# Editing a minibinder against FliL

The target was the bacterial flagellar protein FliL.

Target sequence: MLRSTLITIMALGAAFLSFGCGGGDESEKPSVFHGYDFPDPIITNFDTESGKGYLSMEITLQVSSPQDITNLGAKSQLLKHAVTTFLAKKETQEILPDLVTDPDKMGEYIQEAIKEELDFEPQKVVFRSFIRQ

Starting binder sequence: QYTIRAKIDEDGTRSVRFTDRRNPDSWFMMQVPAGEPADEDDDAEYADNHPDSPFANGEPGVWLEIRESQLPDPVVRRARRAFLRAQ

This is the structural model for those sequences.
């Protein structure tokens, strides 16, 4: 009789601990995102076989907290410098005609450049505007 | 004349790309992160919950051609300004 009582308690405990039965609401309420917006577009020209190319990027850094936004705001010129230095590198200039066709890959390179220069890794680089002309 | 394509990534980032049909090297893209903006003045407005939203029915990472009428007017106006600047 005592063993049947323990089995019942364990089954109830297992059902209580089973979050899979009740926690499956995938219609999650939208979370708030935190974004630091670069104040100015980053603009560059580049050479292609068909002539001059033009690139303009309005960058937002997705970050974890409002504190990150404040900290990055104090470093806005360092952020601009990190991106413009990355674009000016010989290695970057050589691949730029291809890189501008792939904003996701551009964002990954910019993320790494910011990480290297500021010792801070944004969650993601996104573009409010990405213009290739 | 331009084509319009939309993509949603696995992390919920939404992208819209406008490409000049006659000059494929001339194009504009904009992205909106997942989630609600922290401030209503951060106006990046097309919502996943619109019945015809390209982001409600798309596969993650896949660009889908869409119609201009599926986009909010501010997005369309921004794209037009981008192309006019290229003139």
């Amino acid at each position: 009789m005592l063993r049947s009582t323990l089995i019942t308690i364990m089954a109830l405990g297992a059902a209580f601990l089973s979050f899979g039965c009740g926690g499956g609401d995938e219609s999650e309420k939208p979370s708030v995102f935190h974004g630091y917006d670069f104040p100015d577009p980053i603009i560059t020209n580049f050479d292609t076989e068909s002539g001059k190319g033009y690139l303009s990027m309005e960058i937002t850094l997705q970050v974890s907290s409002p504190q990150d936004i404040t900290n990055l705001g104090a470093k806005s010129q360092l952020l601009k410098h990190a991106v413009t230095t990355f674009l000016a590198k010989k290695e970057t200039q050589e691949i730029l005609p291809d890189l501008v066709t792939d904003p996701d890959k551009m964002g990954e390179y910019i993320q790494e450049a910011i990480k290297e220069e500021l010792d801070f890794e944004p969650q993601k680089v996104v573009f409010r505007s990405f213009i290739r002309q | 004349q331009y084509t319009i394509r939309a993509k949603i990534d696995e992390d919920g980032t939404r992208s819209v790309r406008f490409t000049d049909r006659r000059n494929p090297d001339s194009w504009f893209m904009m992205q909106v992160p997942a989630g609600e903006p922290a401030d209503e003045d951060d106006d990046a407005e097309y919502a996943d919950n619109h019945p015809d939203s390209p982001f409600a029915n798309g596969e993650p990472g896949v660009w889908l051609e869409i119609r201009e009428s599926q986009l909010p007017d501010p997005v369309v106006r921004r794209a037009r300004r981008a192309f006019l600047r290229a003139q």

All structures and binding changes described here were computed predictions, not measurements.

## M29→A/V75→A

In silico, M29→A/V75→A lowered affinity relative to the starting design, the first template. On binder strand 3, M29 had packed against target P103, F127 and F130. Alanine kept only the backbone hydrogen bond to F130, so lost hydrophobic packing was the likely cost. Binder position 75, in helix 2, made no lasting contact.

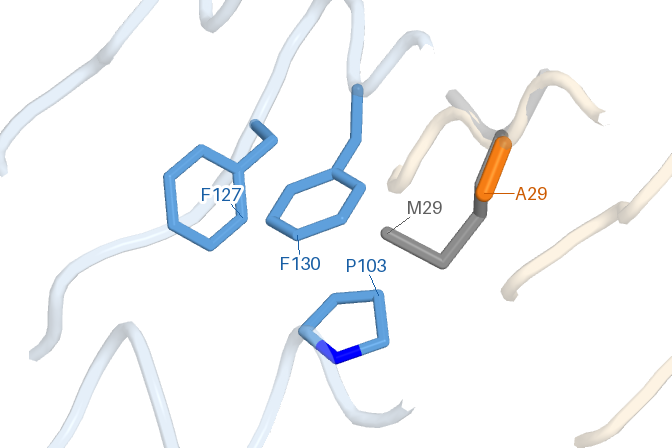
M29→A beside target P103, F127 and F130, with the old side chain gray, the new one orange and target residues blue. Throughout, dashed lines are the polar contacts of just the one model drawn; the discussion ignores those that don't recur across predictions.

## D48→S/A56→I/R67→D

Against the template, D48→S/A56→I/R67→D was predicted to leave binding about unchanged. These helix 1 and loop positions had no stable target contact before or after. The template stayed.

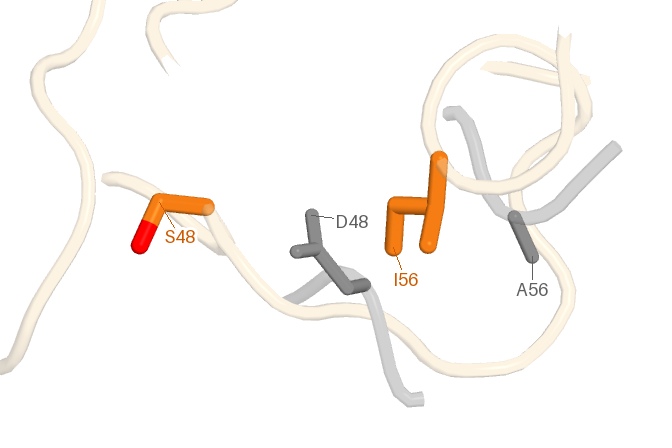
D48→S and A56→I, with no target residue near enough to draw.

## D25→K/A34→N

D25→K/A34→N made the binder far inferior in predicted binding. No reliable pose emerged. Binder loop residue D25 had rested against target R132, where lysine could have been repelled, while A34 had only grazed target F33.

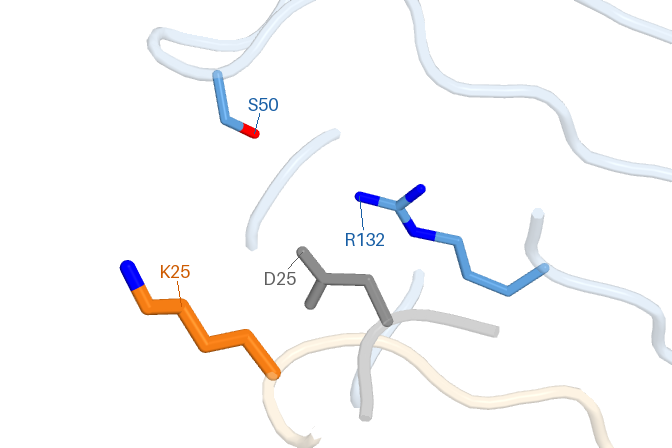
D25→K laid onto the template's pose, near target S50 and R132.

## D11→H/M29→L

In silico, D11→H/M29→L weakened binding. Histidine gave up the binder loop's salt bridge from position 11 to target K124. Leucine still packed on target P103 and F130 but missed F127, perhaps because it is branched and shorter than methionine. Either loss could have mattered.

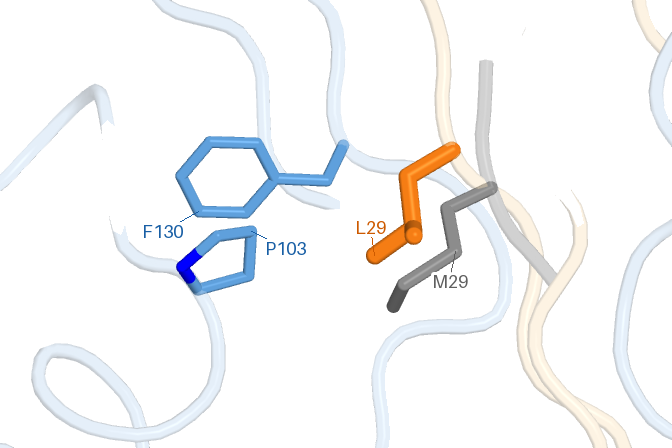
M29→L beside target P103 and F130.

## G35→Q/A86→N

G35→Q/A86→N was predicted to bind about as well as the template. Binder loop position 35 only brushed the target with either residue. In helix 2, asparagine lost A86's packing on target Q133, apparently a dispensable contact.

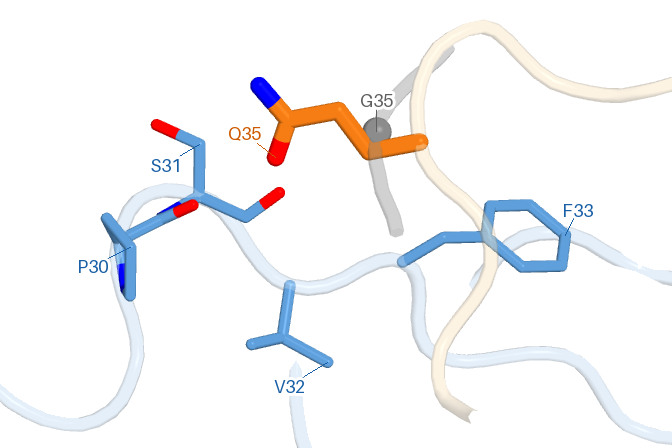
G35→Q near target P30, S31, V32 and F33.

## D9→S/D25→E

In predicted binding, D9→S/D25→E was on par with the template, which stayed. On binder strand 1, serine gave up a salt bridge to target K124 but also removed a like charge near target D104. The longer E25 formed a salt bridge with target R132. Gains and losses may have cancelled.

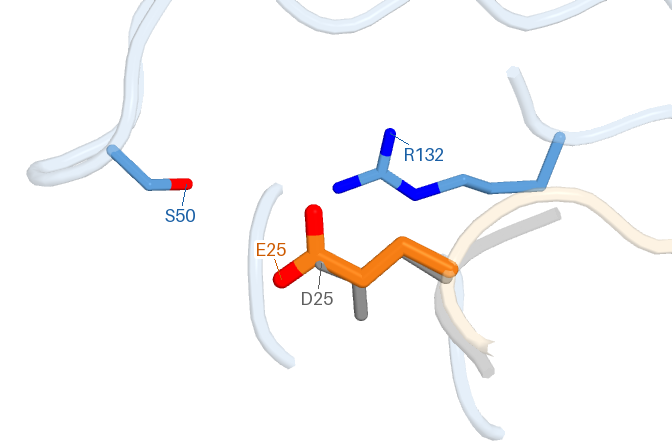
D25→E beside target S50 and R132.

## D25→N/W27→F/P37→D

In silico, D25→N/W27→F/P37→D sharply lowered affinity. The mutant had no dependable pose. It had neutralized the acid beside target R132, shrunk the strand 3 ring lying on target P103, F130 and R132, and replaced a loop proline touching target F33. This mutant alone could not separate those effects.

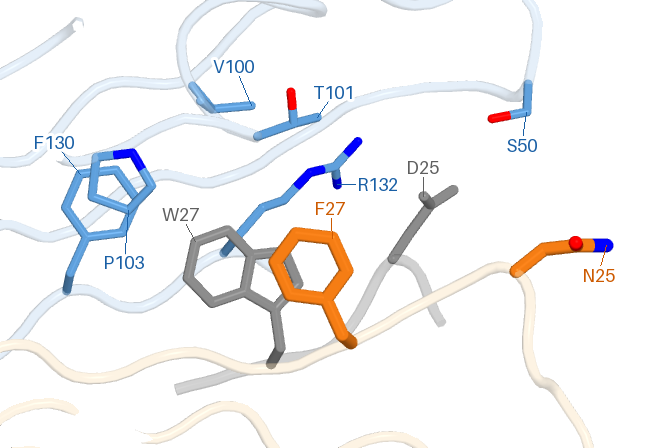
W27→F and D25→N laid onto the template's pose, near target P103, F130 and R132.

## D11→E/P33→V/A86→H

Against the template, D11→E/P33→V/A86→H was predicted to give a poorer binder. E11 kept the salt bridge to target K124 but lost its packing there. In the binder loop, V33 added target V126 to its contact with target F33, and H86 reached target S56 and I131. The pose shifted and other contacts slipped, leaving no clear cause.

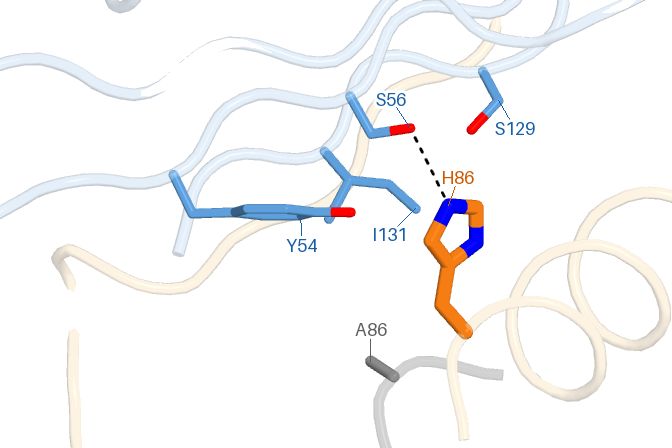
A86→H among target Y54, S56, S129 and I131.

## Q31→E/R78→N

Q31→E/R78→N left the binder far inferior in predicted binding. No trustworthy pose was found. On binder strand 3, Q31 had packed on target V126 and F127 and hydrogen-bonded to the F127 backbone. Glutamate lacks the amide donor and adds a charge near target D104, both plausible penalties. In helix 2, binder R78 had hardly reached target R128.

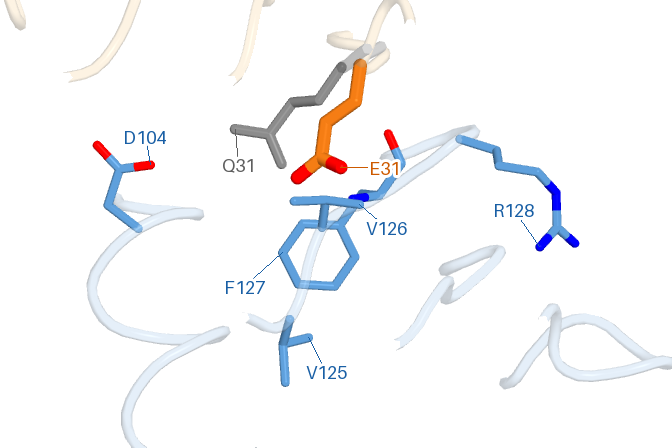
Q31→E laid onto the template's pose, near target D104, V126 and F127.

## W27→Y/Q31→E/A38→D

In silico, W27→Y/Q31→E/A38→D greatly reduced affinity. Y27 kept tryptophan's contacts and added a hydrogen bond to the target V100 backbone. E31 bonded to target Q62 but lost its side-chain contacts with target F127, and loop residue D38 lost alanine's faint touch on the target. Suspicion again fell on Q31→E, though it was never isolated.

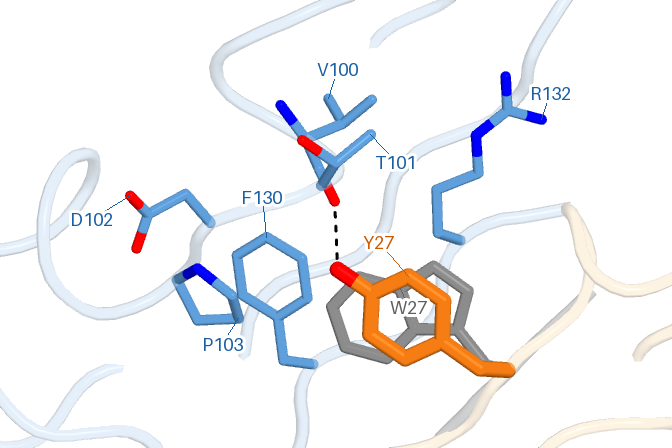
W27→Y beside target V100, P103, F130 and R132.

## W27→F/P37→D/Y46→W

Against the template, W27→F/P37→D/Y46→W was predicted to give a better binder, and it became the new template. F27 kept tryptophan's contacts and also packed on target T101, suggesting that the smaller ring suited this patch. D37 let go of target F33, and position 46, in helix 1, stayed off the interface. The earlier mutant sharing W27→F/P37→D had probably suffered from D25→N, although Y46→W also distinguished the two.

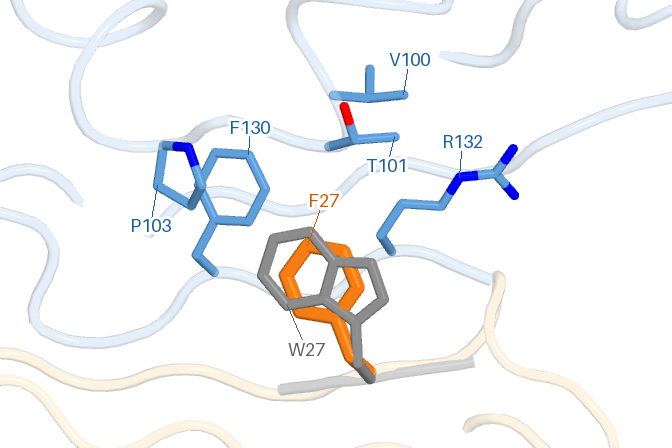
W27→F beside target T101, P103, F130 and R132.

## D25→Q/F27→V

In predicted binding, D25→Q/F27→V fell far below the template. The binder adopted a different pose, with Q25 on target Y36 and D37, and V27 on target G35 and D37. Removing both the acid and the ring probably undid the anchorage around target R132.

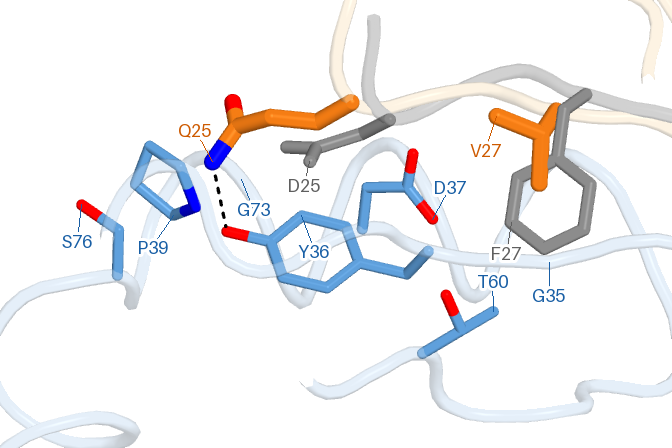
F27→V and D25→Q in the new pose, near target G35, Y36 and D37.

## D11→H/F27→L/M29→Y

In silico, D11→H/F27→L/M29→Y weakened binding severely. H11 again lost the salt bridge to target K124, and L27 no longer reached target T101 or P103. Y29 gained a hydrogen bond to target D104 but lost target F127. One polar bond apparently could not replace the lost pairing and packing.

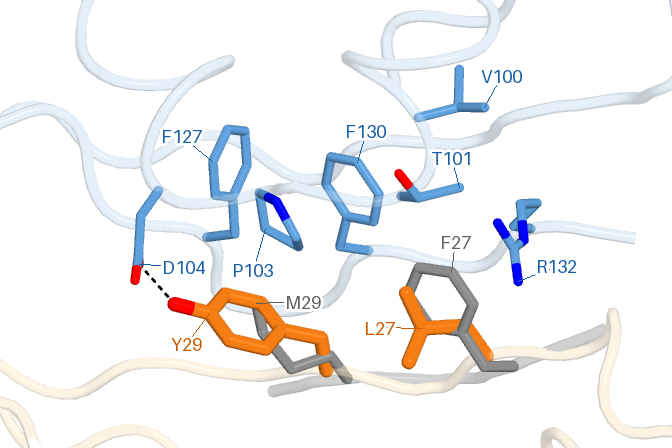
F27→L and M29→Y near target P103, D104, F127 and F130.

## D42→E/G58→A

D42→E/G58→A was predicted to bind better than the template and replaced it. Neither position, in helix 1 and a loop respectively, held a steady target contact. The pose shifted, and binder R78 and A82 lost contacts with target R128 and I131, so the contacts did not explain the gain.

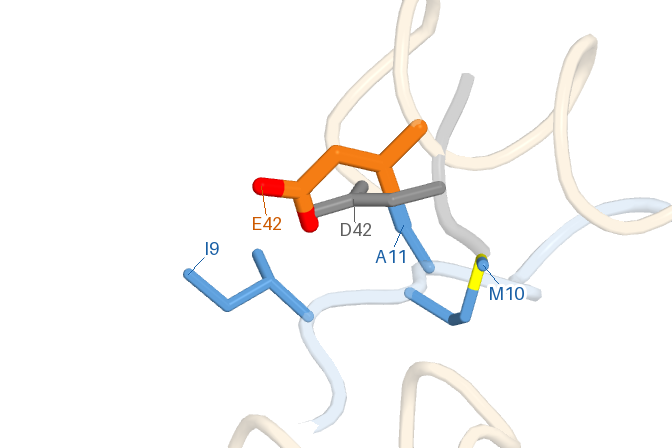
D42→E near target I9, M10 and A11.

## Q31→Y/L71→E

Q31→Y/L71→E made the binder far inferior in predicted binding. In this template, Q31's side chain hydrogen-bonded to both target D104 and the target F127 backbone. Tyrosine lost both bonds while adding packing on target F33, which again suggested that the amide mattered. Binder loop position 71 remained out of contact.

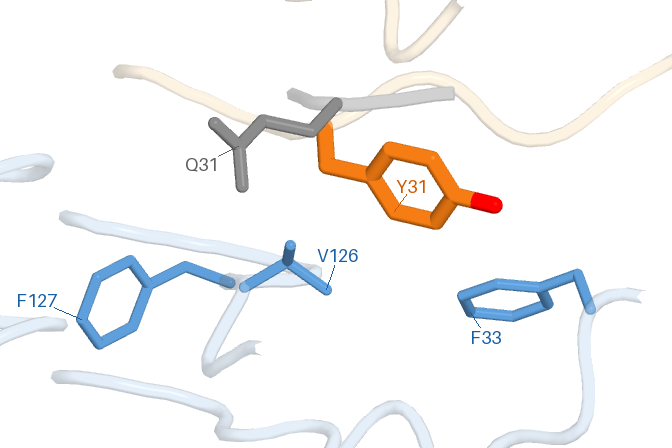
Q31→Y beside target F33, V126 and F127.

## W46→F/P74→I

In silico, W46→F/P74→I lowered affinity. Neither helix position engaged the target. As the pose shifted, binder P33 left target V126 while helix 2 gained packing on target I131 and Q133, so any effect was probably indirect.

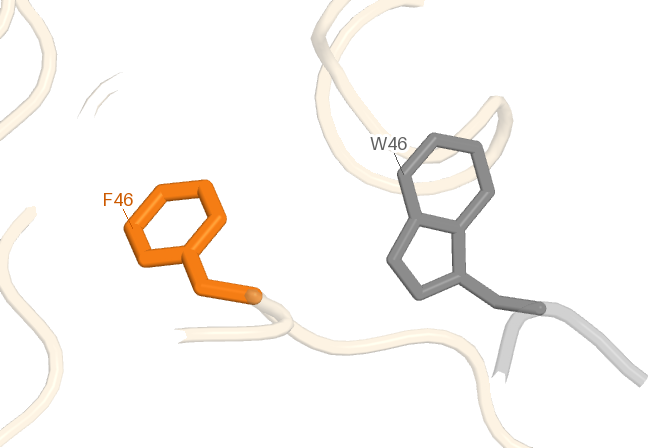
W46→F, with no target residue near enough to draw.

## E42→R/R67→P/R77→A

Against the template, E42→R/R67→P/R77→A was predicted to give a poorer binder. The pose shifted, but none of these helix and loop positions had lasting target contacts that could explain the decline.

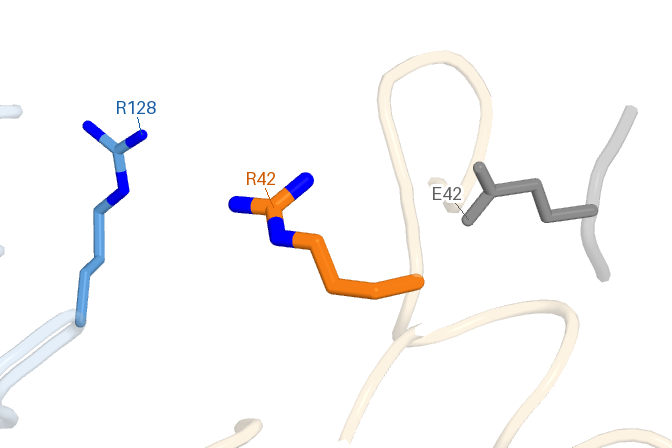
E42→R near target R128.

## E68→Y/R80→M

In predicted binding, E68→Y/R80→M was inferior to the template. Two charged binder residues, in a loop and helix 2, became more hydrophobic. Neither position held a stable target contact, and why the binder took a different pose was unclear.

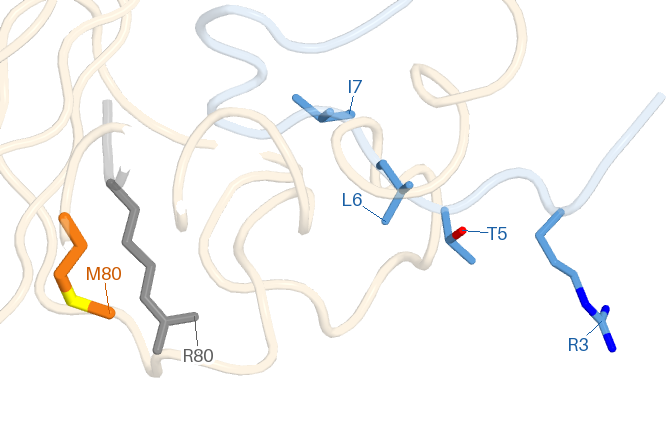
R80→M near target R3, T5, L6 and I7.

## The final design

The best design carried W27→F/P37→D/Y46→W and D42→E/G58→A. It was predicted to bind better than the starting design, with a confidently modelled interface.

Final binder sequence: QYTIRAKIDEDGTRSVRFTDRRNPDSFFMMQVPAGEDADEDEDAEWADNHPDSPFANAEPGVWLEIRESQLPDPVVRRARRAFLRAQ

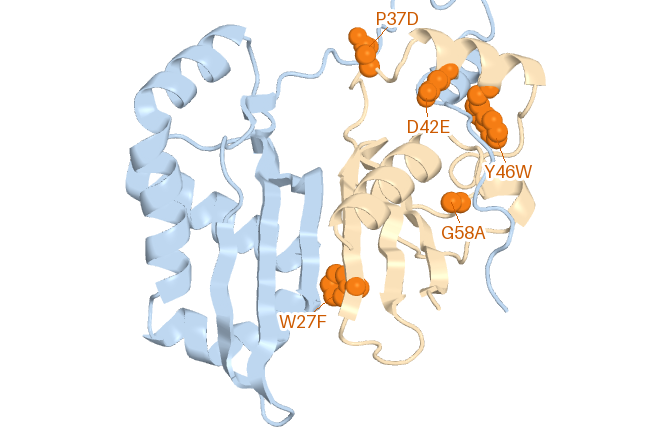
The final complex, with the target pale blue, the binder pale orange and side chains that differ from the start as orange spheres.

## What FliL wants from a binder

The predictions favored a binder strand paired with the target's last strand, through backbone hydrogen bonds from binder positions 27, 29 and 31 to target R132, F130 and F127. Side-chain preferences remain inferences, because every mutant combined edits.

At binder position 27, they favored an aromatic ring, with phenylalanine covering target T101, P103, F130 and R132. At 29, only methionine reached target F127 as well as P103 and F130. At 31, glutamine offered an amide to target D104 and the F127 backbone. Acids suited the flanks, with aspartate at 11 facing target K124 and aspartate or glutamate at 25 facing target R132. In the final design, binder K7 also paired with target D104, and F28 packed on target I131, though neither was varied.

The predictions argued against removing the negative charge at 11 or 25, putting aliphatic residues at 27, or replacing M29 or Q31. Extra contacts did not guarantee better predicted binding, and edits away from the interface could move it in either direction.